The surface that the binder covered on the DUF2188 domain-containing protein of the Burkholderia cepacia complex comprised a helix bearing both nonpolar and charged side chains, a neighbouring stretch of strand, and several loops. The binder was an antibody Fv. All structures and effects on binding described here were predicted by computation, not measured.

Target sequence: MDHDSFRVGDHEYRFNAVPLTDGGWTTSIVHIDHGKFPPNEQRVDGSKRFATEDDARAHAEVMAHDLAKRQLDETHE

Starting antibody: VH: QVQLQQSGAELAKPGASVNLSCKASGYTFTDHDIHWVKQRPGQGLEWIGYISPEYEFASYNQQFKDKATLTADKSSSTAYMQLSRLTYEDSSVYYCARLRTMKTGGSDPDDVWGTGTTVTVSS VL: DVLMTQIPLSLPVSLGDQASISCRSSQNLDDKDGNSPLEWYLQKPGQSPKLLIYKASNRASGVPDRFSGSGSGTDFTLKISRVEAEDLGVYYCFQGSVTSSTFGSGTKLEIK

A model of the two together, with the target as the first chain:
Amino acid sequence: MDHDSFRVGDHEYRFNAVPLTDGGWTTSIVHIDHGKFPPNEQRVDGSKRFATEDDARAHAEVMAHDLAKRQLDETHE
Amino acid sequence: QVQLQQSGAELAKPGASVNLSCKASGYTFTDHDIHWVKQRPGQGLEWIGYISPEYEFASYNQQFKDKATLTADKSSSTAYMQLSRLTYEDSSVYYCARLRTMKTGGSDPDDVWGTGTTVTVSS
Amino acid sequence: DVLMTQIPLSLPVSLGDQASISCRSSQNLDDKDGNSPLEWYLQKPGQSPKLLIYKASNRASGVPDRFSGSGSGTDFTLKISRVEAEDLGVYYCFQGSVTSSTFGSGTKLEIK
């Protein structure tokens, strides 16, 4: 948990593997916009189920980087 | 021609689930998100969420996170929405839409909407 | 969640009148470059919605220049300089962030 995040400018992305009650794993991203006061926080959930925590975490990282790229593209249009 | 073709009307009982489909044609399916929108008879539009076909994730309106499940199938260029534990309040028209995208850069892409799927929840 | 409130809910006008519709968000929508991901849609009777304005003030392709959008921060306005019969329907503002989106409550434009 402690190093599963990165920041691009004012935007912070925390990515996580989330355990399911049936023993599988899914993904979640928390996007925090520090350019707002108070900081704006939004959650984005993955649509896939994974058998292992490591696979879910790797996918969550890909999701987080895509969200960061979308944010950069939106601001620079 | 860019089109979103939605599945036909659904009649369901309370407590059941339904699956709605939205088949995309005329563009590269993975280049754009698909959004889902609810409209009850005579009421306004409610954003449900979107699915990213390329990265296989969805983002949801908090009110719908326990009601709707969004998925996509790249091989058939089709987005899906499952509505679960149906109640009478789920009776609505449901639209899929390709809304303005940030991936294409300097051009203004047209929005594209399906014609809607009517879901009726009745005993 | 971002709430989007529209005023008025119903707007009866005569043909040729100017119409003005307000949209207020519960949070500042501006990005660091000063752009707002605020859109306006029109839904004509019996039809799917269609984009009119994006980024608060840019007209979508094919939208007549009698439609104009303005505003920033939390307050946004759509104006129709001379209402025509084809403008009848319900207007929605919409905020579209990369992680969440919200439609406004809607404004029904009615021709007298």

Antibody residues are labelled heavy or light and numbered sequentially along each chain, not by an antibody convention. Each round altered the best design so far, called the parent sequence.

Round one combined heavy Glu56Asp with heavy Arg100Leu and ranked worse than the start. It shortened an acid in CDR-H2 and removed a positive charge from CDR-H3. Neither antibody could be placed reliably on the target, so no contact explained the loss.

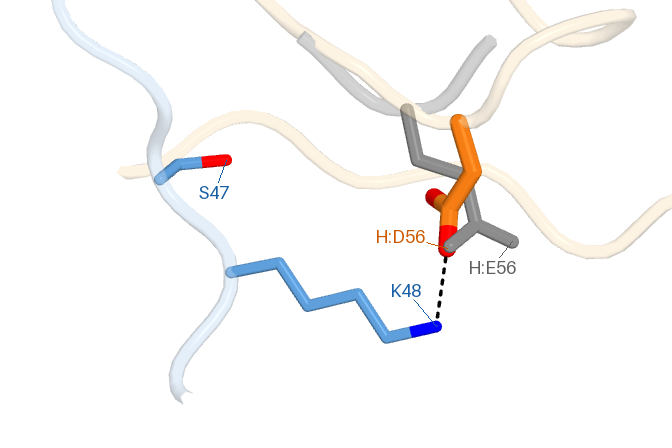
Heavy Glu56Asp is shown with target Ser47 and Lys48, with the old side chain gray, the new one orange and the target residues blue. Here and below, any dashes link polar atoms that lie close in one sampled model; some don't hold up in repeat predictions, and the text doesn't count them.

Light Lys55Tyr, in round two, came out behind in the prediction. A flexible cation in CDR-L2 became a neutral aromatic ring, but the binding geometry remained uncertain and offered no explanation.

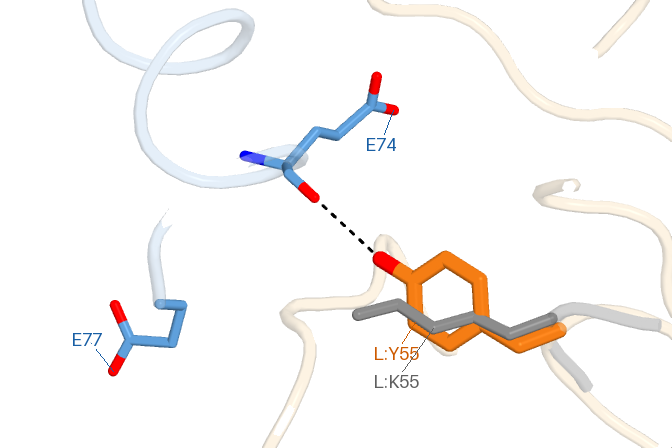
Light Lys55Tyr is shown with target Glu74 and Glu77.

Round three tried heavy Asp33Val, a predicted loss. The result suggested that this CDR-H1 position preferred a carboxylate to a branched hydrocarbon, although there was still no dependable structure.

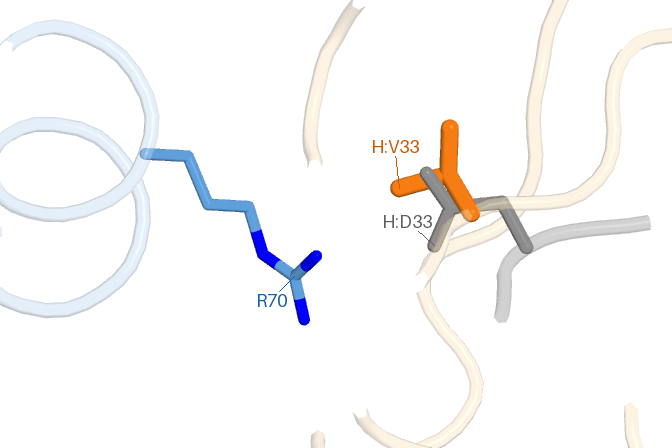
Heavy Asp33Val appears with target Arg70.

Heavy Tyr55Lys and light Gly96Trp, paired in round four, ranked worse. One traded a ring for a charge, and the other added considerable bulk to CDR-L3. The complex stayed ill defined, and their effects could not be separated.

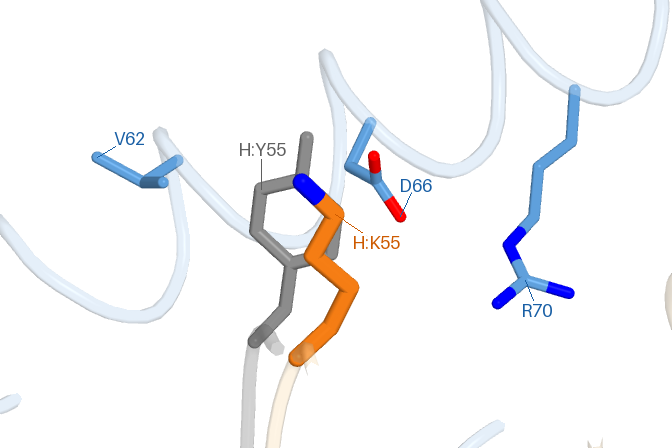
Heavy Tyr55Lys is drawn with target Val62, Asp66 and Arg70.

Round five introduced heavy Ser52Tyr and light Asp31Asn, which together were expected to enhance affinity. A credible binding geometry emerged, with heavy Tyr52 against target Arg70 and light Asn31 against target Thr75. An aromatic face can pair well with arginine, and an amide is cheaper to desolvate than a carboxylate, so either might have helped. Both entered the parent sequence.

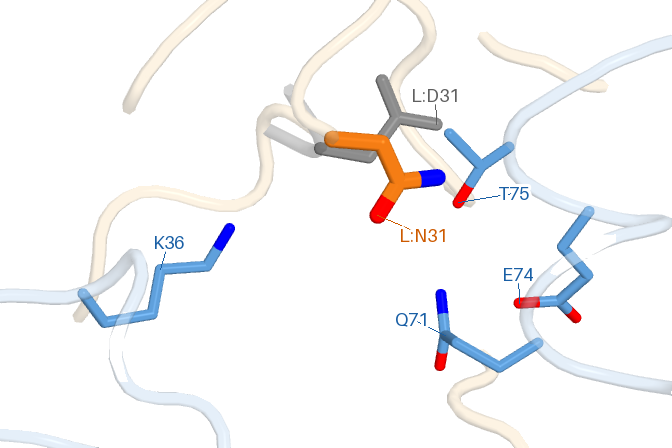
Light Asp31Asn is shown with target Lys36, Gln71, Glu74 and Thr75.

In round six, light Asp30Ile with the reversion light Asn31Asp ranked far worse. The parent had a backbone hydrogen bond from light Asp30 to target Lys36, besides the contact with target Thr75; the variant could no longer be positioned with confidence. Placing a hydrophobe here and shifting the charge along may have unsettled CDR-L1.

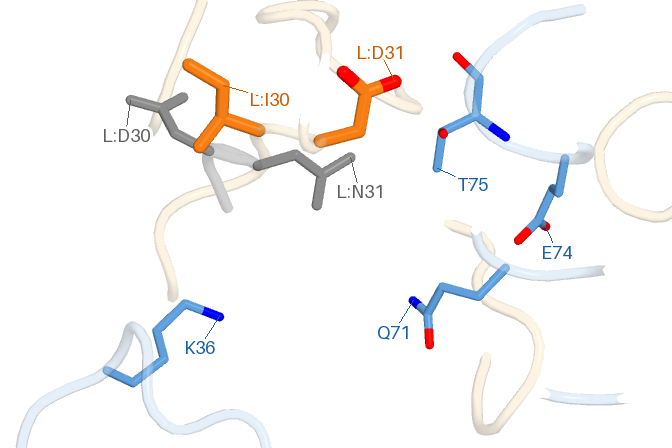
Light Asn31Asp and Asp30Ile appear with target Lys36, Gln71, Glu74 and Thr75.

Round seven paired heavy Phe57Met with light Asn31Asp and left the ranking essentially unchanged. Methionine kept target Val44 and Met63 but not Leu67, while light Asp31 only grazed target Thr75. Opposing effects may have cancelled, and neither substitution was retained. Tolerance of the reversion here hinted that the isoleucine had contributed to the previous large loss.

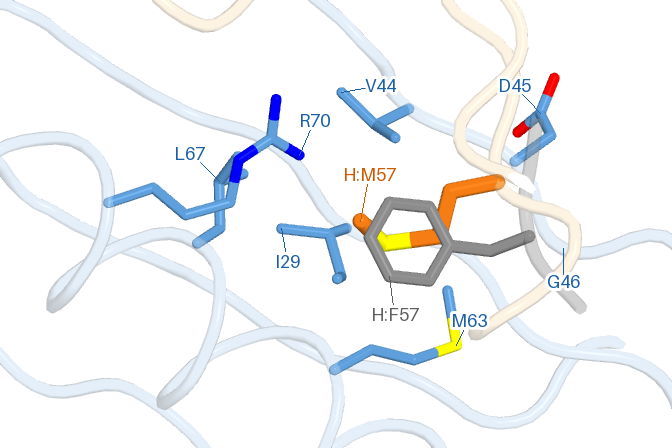
Heavy Phe57Met is drawn with target Ile29, Val44, Asp45, Gly46, Met63, Leu67 and Arg70.

Heavy Tyr55Ala and light Ser97Gly, in round eight, were expected to reduce affinity. The tyrosine had lain along target His59, Val62 and Asp66, with a backbone hydrogen bond to His59; alanine scarcely reached the helix. Light Gly97 also gave up a marginal contact with target Glu74. Loss of the ring's broad surface seemed the likelier cause, though it was not tested alone.

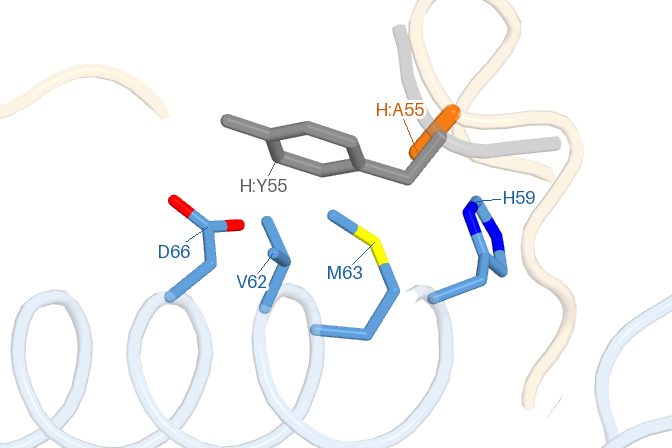
Heavy Tyr55Ala is shown with target His59, Val62, Met63 and Asp66.

Round nine, heavy Glu56Asp with heavy Phe57Trp, came out level with the parent sequence. Tryptophan kept target Val44 and Met63, left Leu67, and spread onto Thr27, Ile29, Gly46, His59 and Ala60. Heavy Asp56 still met target Lys48 but lacked the backbone hydrogen bonds to target Ser47. Wider packing may have offset the lost bonds, and the pair was set aside.

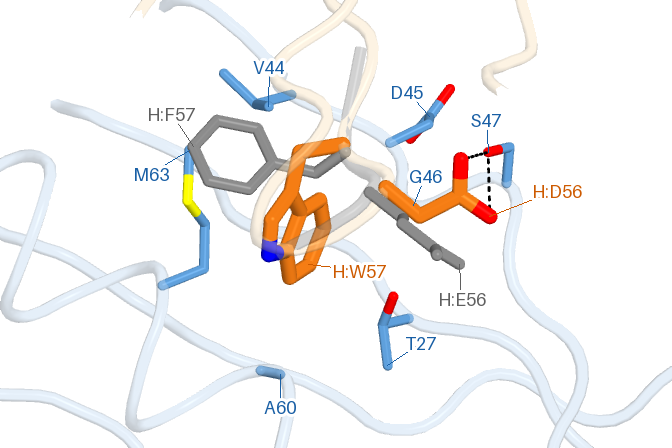
Heavy Phe57Trp and Glu56Asp appear with target Thr27, Val44, Asp45, Gly46, Ser47, Ala60 and Met63.

Heavy Thr101His and light Ser97Thr gave a predicted gain in round ten. The histidine brushed target Glu74, where its predecessor had made no lasting contact, while light Thr97 drew away from that glutamate. These faint contacts explained little. Heavy Phe57 newly met target Ile29, Asp45 and Gly46, suggesting an indirect adjustment of the fit. Both substitutions were carried forward.

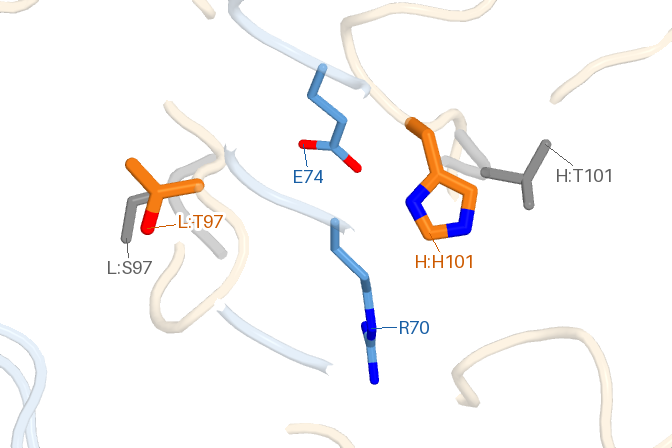
Heavy Thr101His and light Ser97Thr are shown with target Arg70 and Glu74, the old binder overlaid on the new pose.

In round eleven, heavy Thr104Ser made no appreciable difference to the prediction and was not kept. Neither side chain engaged the target consistently, which probably made the methyl group dispensable.

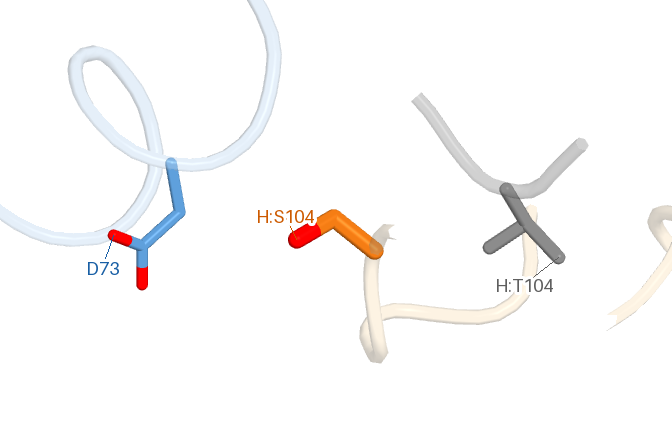
Heavy Thr104Ser appears with target Asp73, the old binder overlaid on the new pose.

Round twelve made heavy Phe57Met alone, and it came out ahead in the prediction. The ring's broad footprint gave way to a compact nonpolar cluster of target Val44, Met63 and Leu67. Heavy Ser59 exchanged packing against target Val44 for a hydrogen bond to target Gln42, and light Gln27 bonded to the backbone of target Pro38. The flexible thioether plausibly fitted between strand and helix while letting polar partners align. It joined the parent sequence.

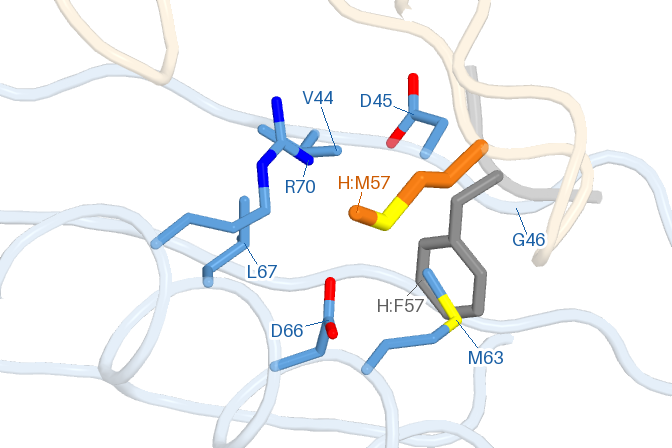
Heavy Phe57Met is drawn with target Val44, Asp45, Gly46, Met63, Asp66, Leu67 and Arg70.

Heavy Ser59Tyr with light Asp33Glu, in round thirteen, produced a large predicted loss. Tyrosine rested on target Val44 and Leu67 instead of bonding to Gln42. Heavy Met57 lost target Leu67, and heavy Ala58 lost its backbone pairing with target Asp45, as though the ring had crowded them. The longer light Glu33 gave up target Thr75 and a hydrogen bond to His76, merely lying against His76 and Glu77. Either site could have contributed.

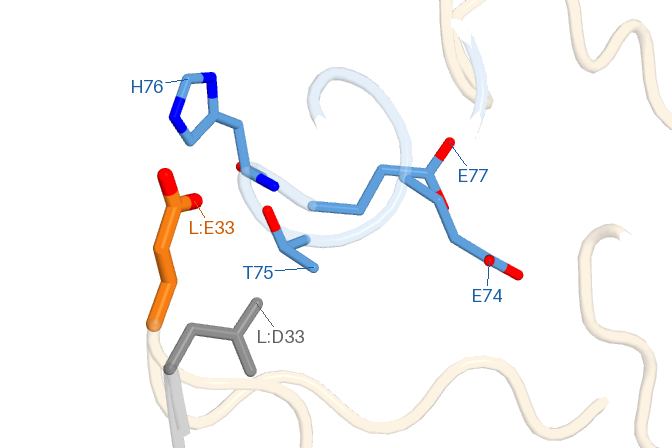
Light Asp33Glu is shown with target Glu74, Thr75, His76 and Glu77.

Round fourteen combined heavy Tyr52Leu and heavy Ala58Leu and ranked worse. Heavy Leu58 preserved the backbone bond to target Asp45, but heavy Leu52 only skimmed target Asp66 and Arg70. The likelier cost was removing the aromatic face from that arginine, although heavy Met57 also lost target Leu67.

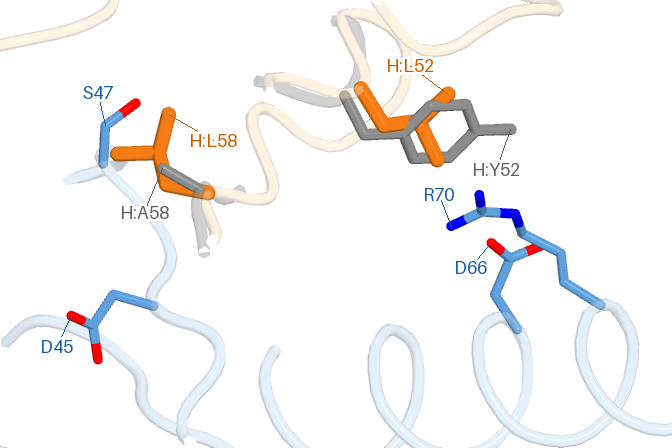
Heavy Ala58Leu and Tyr52Leu appear with target Asp45, Ser47, Asp66 and Arg70.

Heavy Ala58Met, in round fifteen, was neutral in the prediction and was not adopted. The backbone bond to target Asp45 persisted, and the side chain reached target Ser47, while heavy Met57 again lost target Leu67. This position apparently worked through its main chain and tolerated bulk, pointing further to heavy Tyr52Leu as the previous round's liability.

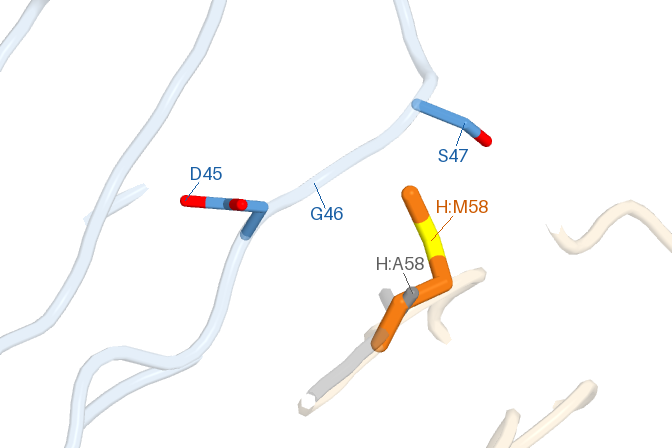
Heavy Ala58Met is drawn with target Asp45, Gly46 and Ser47.

With heavy Ser59Pro, round sixteen came out behind in the prediction. Proline touched target Val44 but had no hydroxyl for target Gln42, which also lost its hydrogen bond with the backbone of heavy Tyr60. As with tyrosine here, nonpolar contact seemed a poor replacement for those polar links, even though light Lys55 gained a salt bridge to target Glu77.

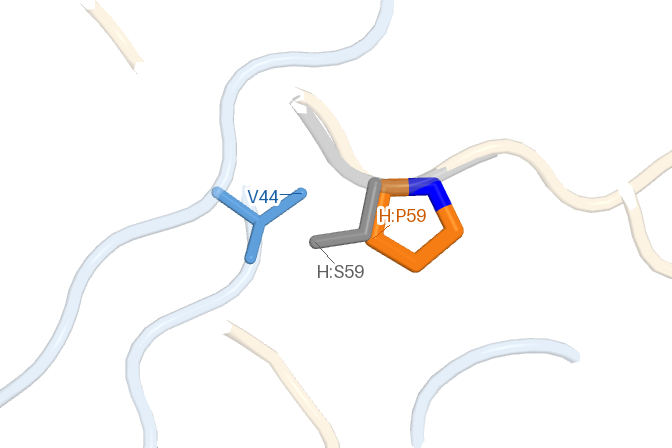
Heavy Ser59Pro is shown with target Val44, the old binder overlaid on the new pose.

The best design was that of round twelve, carrying heavy Ser52Tyr, Phe57Met and Thr101His with light Asp31Asn and Ser97Thr. It ranked far better than the start, and its interface was predicted with moderate confidence.

Final antibody: VH: QVQLQQSGAELAKPGASVNLSCKASGYTFTDHDIHWVKQRPGQGLEWIGYIYPEYEMASYNQQFKDKATLTADKSSSTAYMQLSRLTYEDSSVYYCARLRHMKTGGSDPDDVWGTGTTVTVSS VL: DVLMTQIPLSLPVSLGDQASISCRSSQNLDNKDGNSPLEWYLQKPGQSPKLLIYKASNRASGVPDRFSGSGSGTDFTLKISRVEAEDLGVYYCFQGTVTSSTFGSGTKLEIK

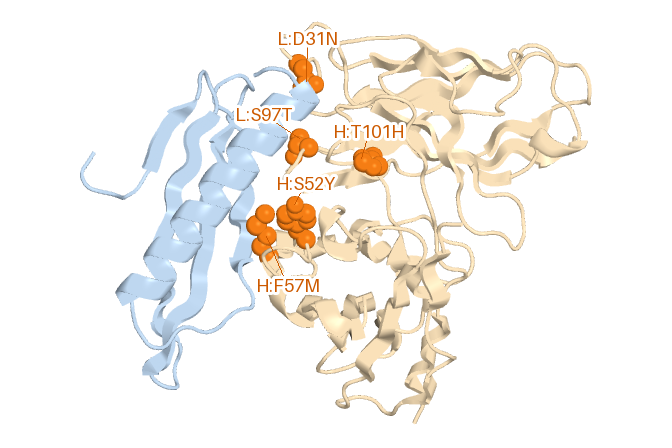
The whole final complex is shown with the target pale blue, the binder pale orange and the side chains that differ from the start as orange spheres.

Along the target helix, the predictions favored aromatic rings at heavy positions 52 and 55, against target Arg70 and the surface around Val62. They also favored complementary charges: in the final model, heavy Asp33 formed a salt bridge with target Arg70, and heavy Arg100 with target Glu74, which may explain the early losses when these became nonpolar. For target Val44, Met63 and Leu67, flexible methionine was preferred at heavy position 57, at least in the later background.

Along the strand and adjoining loop, the predictions favored hydrogen bonding, from the backbone at heavy positions 56 and 58 to target Ser47 and Asp45, and from a small hydroxyl side chain at heavy position 59 to target Gln42. Near target Lys36, Thr75 and His76, they favored the short polar set of light Asp30, Asn31 and Asp33. The changes to avoid, several tested only in pairs, were removing the rings or charges facing the helix, placing tyrosine or proline at heavy position 59, and making the light-chain aspartates at positions 30 and 33 hydrophobic or longer, respectively.